Substitutions in a minibinder against a Streptomyces CbrC family protein

The target was a CbrC family protein from Streptomyces.

Target sequence: MSASLPFFRYHPDPLASGSIRAAAEPCACCKRNTGWIYTATFYTAHEVNGRFCPWCISDGSASERFAGEFNDSYGLDGVSEEVLHEVTRRTPGFHAWQDPHWLVHCKEAAAFVGEVGYTELAAHPEALDQLRTDMRLDGWHDANQLEHFLTHLGGGATAMLFRCTVCGTHLAYADAS

Starting binder sequence: SKIAEMLRYLDLILEHPDNSYEYNEKLSQLLYQVYPDPATRKRFRQIIRDFYRDRRDGEEGAAEEARRRFVELLEEVQ

Co-folded model of the target and the binder:
């Protein structure tokens, strides 16, 4: 298989995230040995024997054939039906400690950049400030504990970094146990 | 039953919070299969997020409270 991987608007680098990796097994959907396999979660009530290649994700055939979704729709309030279906049915998910969720900005789904630690997150101060604010609202009342947690992202806990597909700003949420 | 399995993974999460990644994934799969409404699934997930926060804050009885809330929600949503 010599074709380049499909482009995913809302997850543009699934190799770097580890959501797509090289594998010899055939796709559970198209049965071809494409050389590439999706490694994260697929939500379905059906039994699926094997994993999907990125082409069957991109064209929607895996989602349709196995009546499932790669990303849960919660958190996608306010986006168009077309965006909702693209994110849930035709976009690779990503690995997370807790149930992953997709970020929205400017009434559009953001693009998943990757799982990052403090050093990379701090290079996007608007995302760091937004994350700090969200965590304070979510019950992190001790400023010293919050800053210690943030400056230690990259060990056990990480940030999920997104970039708005409309305005280009960065956003994040913390993925921690 | 699927409800019984959800409670089993909940208990594993509460018992082993520092090593609960796989249990969280399994619980998420079950929630998707049992509850088609994403708002309902989010309510269950919020109980888990509150547990981790309360545990980090040193709240005594965080696991017991999380279980109580989870069972109560199961009864509410039938």
């Amino acid at each position: 298989m010599s074709a380049s991987l499909p482009f995913f608007r809302y997850h543009p680098d699934p190799l770097a995230s580890g959501s797509i990796r090289a594998a010899a097994e055939p796709c559970a959907c198209c049965k071809r040995n494409t050389g590439w396999i999706y490694t994260a979660t697929f939500y379905t009530a059906h039994e699926v024997n094997g994993r999907f290649c990125p082409w069957c994700i991109s064209d929607g055939s895996a989602s349709e054939r196995f009546a499932g979704e790669f990303n849960d729709s919660y958190g996608l309030d306010g986006v168009s039906e077309e965006v909702l279906h693209e994110v849930t049915r035709r976009t690779p998910g990503f690995h997370a400690w807790q149930d992953p969720h997709w970020l929205v900005h400017c009434k559009e789904a953001a693009a998943f950049v990757g799982e990052v630690g403090y050093t990379e997150l701090a290079a996007h101060p608007e995302a760091l400030d937004q994350l700090r604010t969200d965590m304070r609202l979510d019950g992190w009342h001790d400023a010293n504990q919050l800053e210690h947690f943030l400056t230690h992202l990259g060990g056990g806990a990480t940030a999920m970094l997104f970039r708005c597909t409309v305005c280009g700003t960065h956003l994040a949420y913390a993925d921690a146990s | 039953s699927k409800i019984a399995e959800m409670l089993r993974y909940l208990d594993l999460i509460l018992e082993h919070p520092d090593n609960s990644y796989e249990y969280n994934e399994k619980l998420s799969q079950l929630l998707y299969q049992v509850y088609p409404d994403p708002a309902t699934r989010k309510r269950f997930r919020q109980i888990i997020r509150d547990f981790y926060r309360d545990r980090r804050d040193g709240e005594e009885g965080a696991a017991e409270e999380a279980r109580r809330r989870f069972v109560e929600l199961l009864e509410e949503v039938q």

All structures and binding effects described here were computed, and none was measured.

The first variant combined Arg45Glu and Arg49Lys in binder helix 3, and its predicted affinity was lower than that of the start, which remained the running best. Arg45 had rested against target Asp99, and Arg49 against target Gln98. The variant could not be placed reliably. A glutamate near Asp99 may have been repelled, but the two substitutions were not separated.

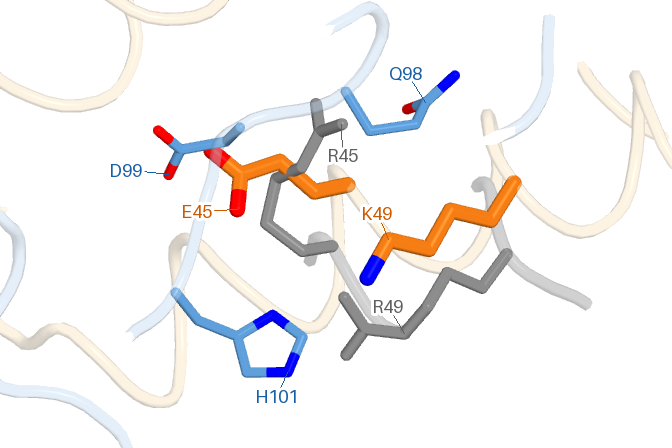
Arg45Glu and Arg49Lys near target Gln98, Asp99 and His101, with old side chains gray, new ones orange and target residues blue. These views use one predicted model apiece and draw its polar contacts as dashes; the text goes by what most predictions agree on, which may be fewer bonds.

With Ser28Met in helix 2 and Arg53Asp in helix 3, computed binding went down sharply. Ser28 had hydrogen-bonded to target Asp99, and Arg53 had touched target Gly139. No dependable complex emerged, so either a bulky replacement for the hydroxyl or an acid near target Asp138 could have been responsible.

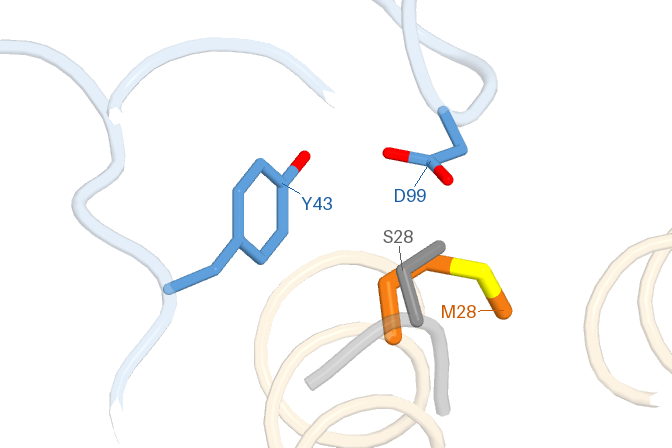
Ser28Met beside target Tyr43 and Asp99.

Arg41His, in helix 3, was strongly disfavored by the calculation. The arginine had formed a salt bridge with target Asp72. Histidine is shorter and mostly neutral, so it probably could not sustain that pairing, although its own position was uncertain.

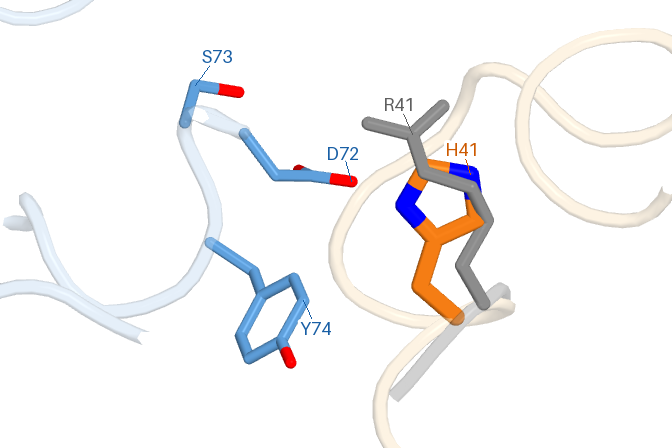
Arg41His laid onto the earlier pose, with target Asp72, Ser73 and Tyr74.

Pairing Arg41Leu with Tyr52Thr made predicted affinity fall steeply. Leucine had no charge to offer target Asp72, while threonine removed the helix 3 ring that had lain against target Gln98 and Ser177. Both losses may have mattered, and the binding geometry was unresolved.

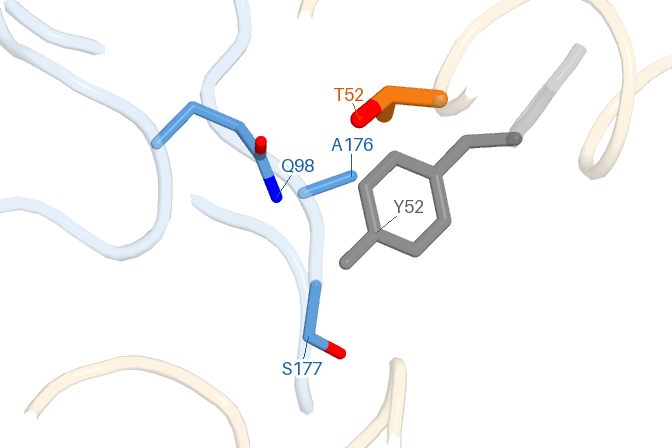
Tyr52Thr with target Gln98, Ala176 and Ser177.

Tyr52Phe was predicted to be harmless, with no clear gain, and was not carried forward. Phenylalanine kept the contacts with target Gln98 and Ser177, suggesting that the ring did the work and the hydroxyl was dispensable. Elsewhere, binder Tyr32 gained packing against target Glu69.

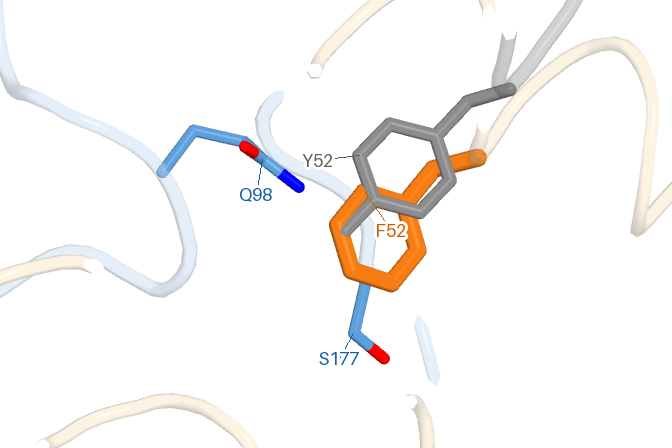
Tyr52Phe beside target Gln98 and Ser177.

Asn24Leu and Gln33His, both in helix 2, together gave a much lower predicted affinity. Asn24 had only grazed target Trp97, whereas Gln33 had hydrogen-bonded to the backbone of target Thr44 and leaned on Ala45. Histidine may not have reproduced the reach of the glutamine amide, but there was no trustworthy pose, and neither substitution was tested alone.

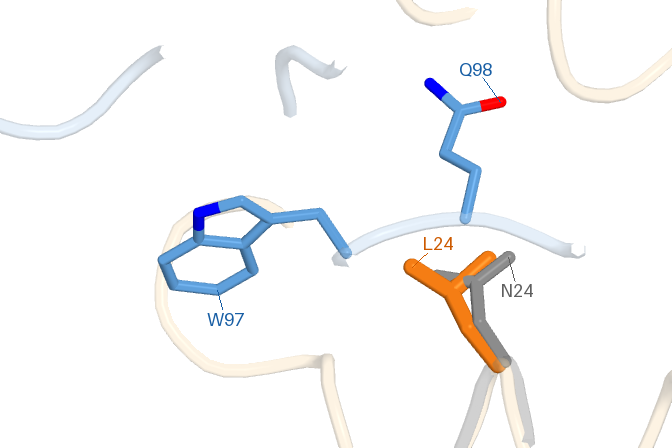
Asn24Leu laid onto the earlier pose, near target Trp97 and Gln98.

Tyr32His, in helix 2, was predicted to be harmful. Tyrosine had both packed against target Tyr43 and hydrogen-bonded to target Glu69. The new contacts could not be established, but the smaller imidazole plausibly fell short of serving both partners.

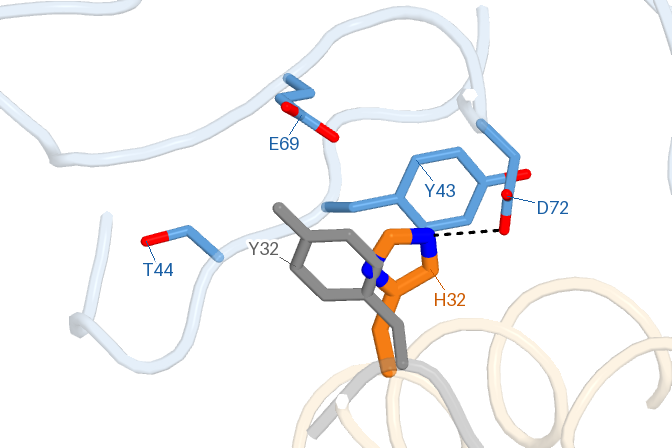
Tyr32His among target Tyr43, Thr44, Glu69 and Asp72.

For Tyr32Ile, computed binding went down by a large margin. No reliable arrangement was found. Isoleucine offered neither a flat ring for target Tyr43 nor a donor for Glu69, which may explain why it fared worse than histidine.

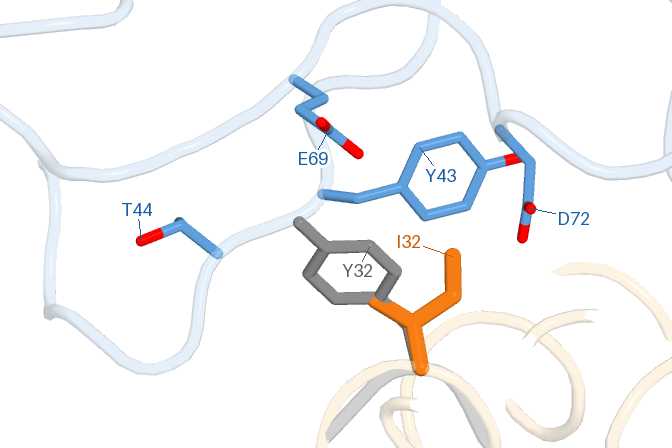
Tyr32Ile laid onto the earlier pose, with target Tyr43, Thr44, Glu69 and Asp72.

Gln29Ile combined with Tyr32Ile was disfavored relative to the running best, still the starting design. Gln29, a helical turn from Tyr32, had hydrogen-bonded to the backbone of target Phe42 and contacted Tyr43. The loss was smaller than with Tyr32Ile alone, hinting that Ile29 compensated somewhat, though the pose was too uncertain to show how.

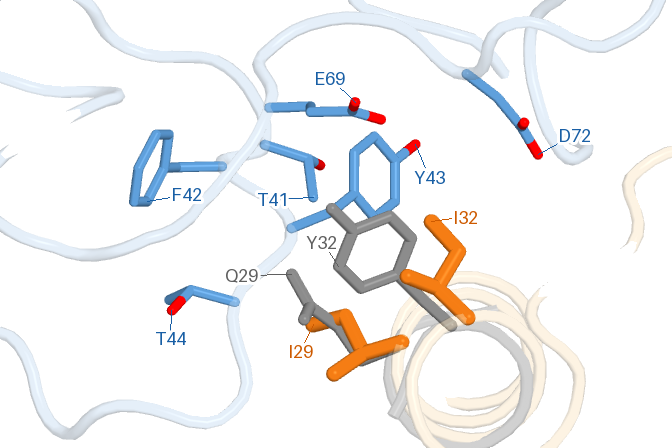
Gln29Ile and Tyr32Ile with target Thr41 to Thr44, Glu69 and Asp72.

Gln29Phe lowered predicted affinity. It removed the amide that had bonded to the backbone of target Phe42 and left the binder without a well-defined placement. Since isoleucine also lacks that amide, the trouble may instead have been fitting a large, rigid ring against this stretch of target loop.

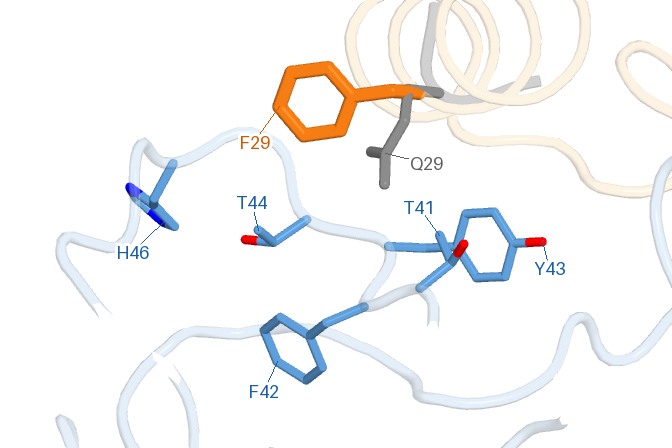
Gln29Phe beside target Thr41 to Thr44 and His46.

Pro17Arg, in a binder loop, left computed binding about level and was not kept. Proline had just brushed target Ser177, and arginine found no lasting partner, consistent with a position at the edge of the interface. Binder Asn24 gained a hydrogen bond to the backbone of target Trp97 without evident benefit.

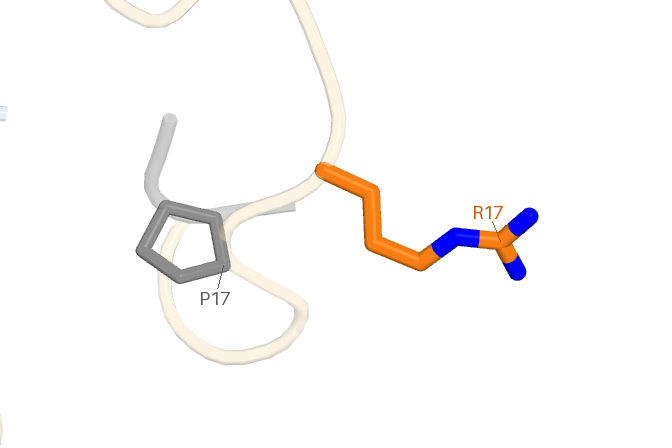
Pro17Arg with the old binder laid onto the new pose and no target residue close enough to draw.

The calculation heavily disfavored Arg41Trp. Tryptophan could not replace the salt bridge to target Asp72, and no credible complex was obtained. Together with the histidine and leucine variants, this suggested that the position needed a long, positively charged side chain and that bulk was no substitute.

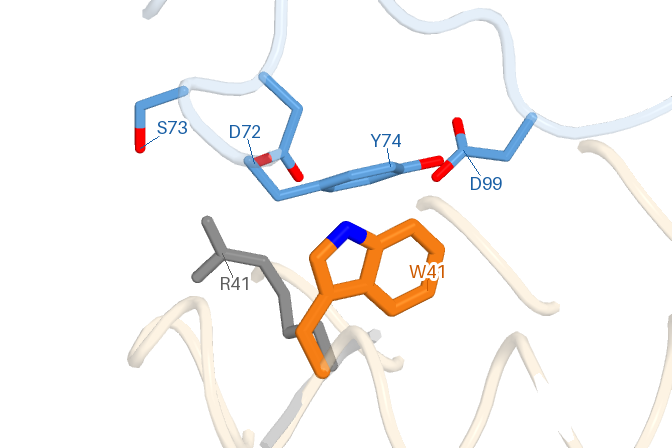
Arg41Trp laid onto the earlier pose, with target Asp72, Ser73, Tyr74 and Asp99.

After Arg53Asn, predicted affinity was essentially unchanged, and the running best kept its arginine. The contact with target Gly139 gave way to a faint one with Asp138. Arginine was therefore apparently not essential here, although a neutral amide said little about whether the earlier aspartate had been tolerated.

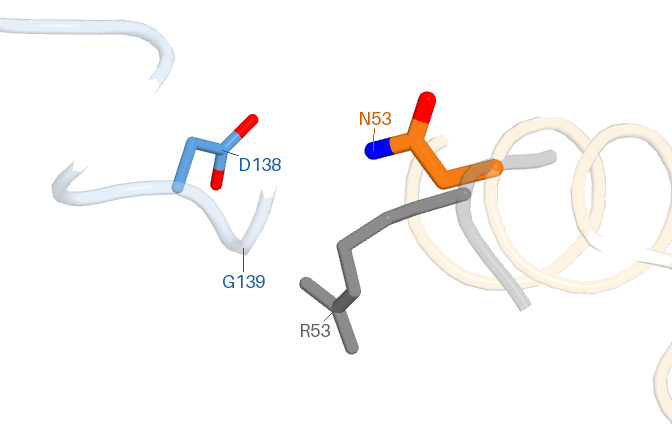
Arg53Asn beside target Asp138 and Gly139.

Arg45Tyr raised predicted affinity, and this variant became the running best. Arginine had lain against target Asp99, and tyrosine kept that contact while also reaching target Tyr74. Binder Asn24 gained packing against target Trp97 as well. The added contact between aromatic side chains was a likely source of the improvement, and position 45 evidently did not need a positive charge despite its acidic neighbor.

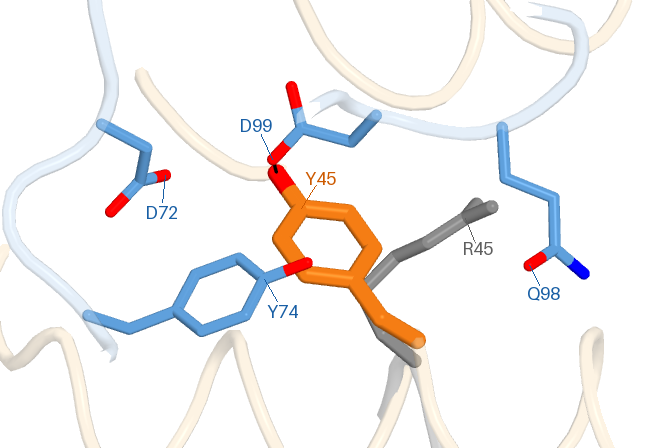
Arg45Tyr among target Asp72, Tyr74, Gln98 and Asp99.

When Arg56Phe was added in helix 3, computed binding went up greatly, giving a running best with both Tyr45 and Phe56. In the preceding design, Arg56 had touched target Phe149 and hydrogen-bonded to the backbone of Ser177. Phenylalanine gave up that bond and nestled among target Trp140, Gln145, His148 and Phe149, a largely aromatic patch that probably suited a nonpolar ring better than a charged group. Binder Arg49 also gained a hydrogen bond to the backbone of target Ala174, while binder Asp57 lost its packing against target Gln145.

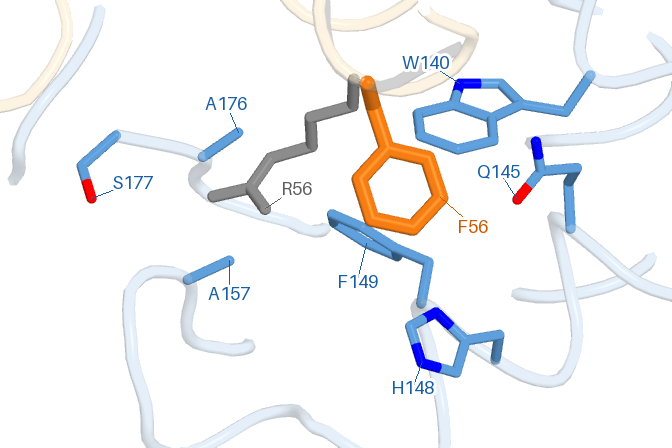
Arg56Phe with target residues including Trp140, Gln145, His148, Phe149 and Ser177.

On that background, Arg49Met was predicted to be very harmful. Arg49 had made a salt bridge with target Asp99 and hydrogen bonds to His101 and the backbone of Ala174. Methionine retained much of the length but lacked the charge and donors, and the variant had no secure pose. Loss of this polar network was the likely cause.

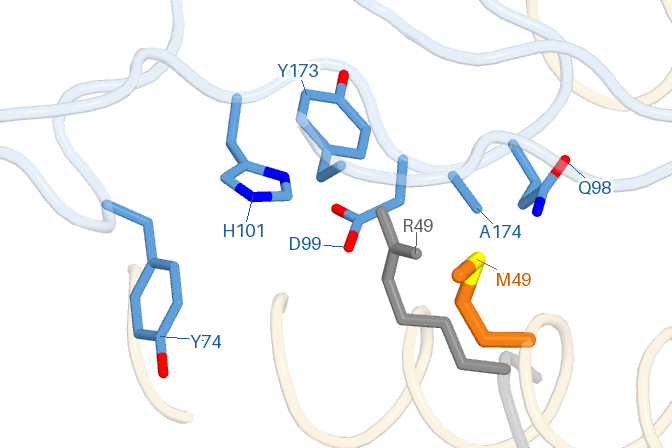
Arg49Met with target Tyr74, Gln98, Asp99, His101, Tyr173 and Ala174.

Tyr21Gln, in helix 2, was neither favored nor disfavored by the calculation, so Tyr21 stayed. Both side chains lay against target Ala96 and Trp97, and glutamine exchanged a hydrogen bond to target His95 for one to the backbone of Ala96. The trade appeared roughly even, implying that a ring was optional here.

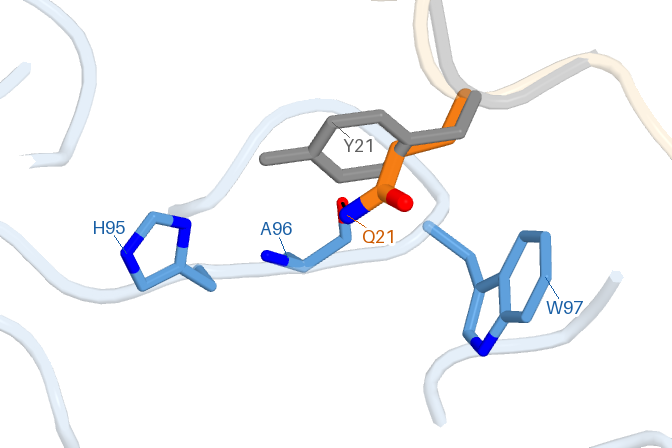
Tyr21Gln beside target His95, Ala96 and Trp97.

Gln29Ile together with Asp57Met was predicted to be helpful, and both entered the running best. Ile29 gave up the hydrogen bond to the backbone of target Phe42 but packed against Thr41 as well as Tyr43. In helix 3, Met57 settled against target Gln145, which aspartate had scarcely reached. Added nonpolar contact at either site could have produced the gain, and the credit could not be divided.

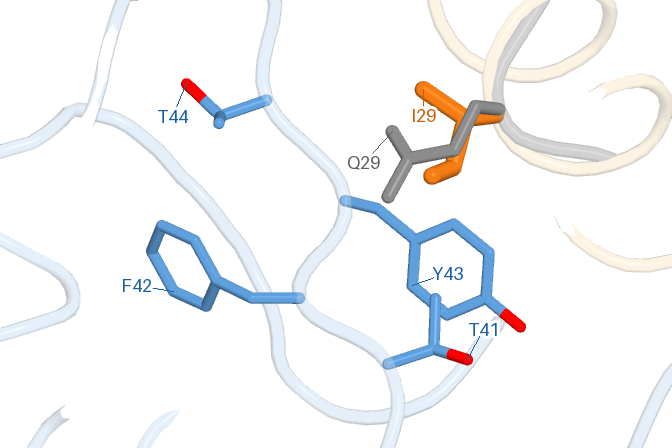
Gln29Ile beside target Thr41, Phe42, Tyr43 and Thr44.

The best design overall carried Gln29Ile, Arg45Tyr, Arg56Phe and Asp57Met. Its predicted affinity was far higher than that of the start, and its interface was modelled with confidence.

Final binder sequence: SKIAEMLRYLDLILEHPDNSYEYNEKLSILLYQVYPDPATRKRFYQIIRDFYRDRFMGEEGAAEEARRRFVELLEEVQ

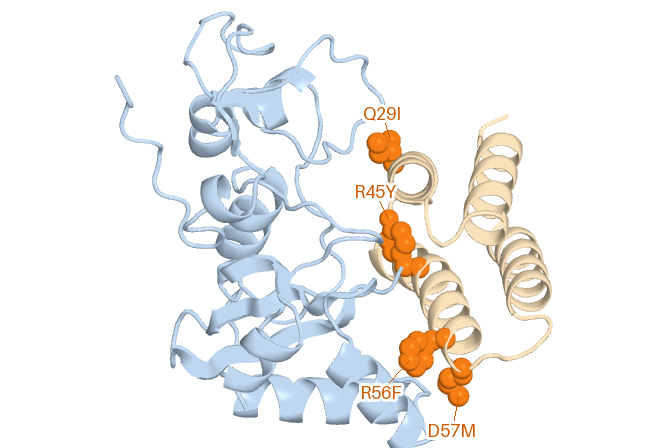
The whole final complex, with the target pale blue, the binder pale orange and side chains that differ from the start as orange spheres.

Against this target, the predictions favored a binder whose helix 3 combined charge pairing with aromatic packing. They called for arginine at position 41 to meet target Asp72, and at position 49 to meet target Asp99 and the Ala174 backbone. Phenylalanine at 56, against the target's Trp140, His148 and Phe149, gave the largest predicted gain, and tyrosine at 45, against target Tyr74, also helped. Either tyrosine or phenylalanine served at 52.

On helix 2, the predictions favored tyrosine at 32, spanning target Tyr43 and Glu69. Isoleucine at 29 was favored in company with methionine at 57, while the case for keeping Ser28 and Gln33 rested only on paired substitutions. Binder positions 17, 21 and 53 each tolerated a polar replacement. The calculations argued against uncharged residues at 41 or 49, smaller side chains at 32 and phenylalanine at 29, and, less certainly, against placing acids near target Asp99 or Asp138.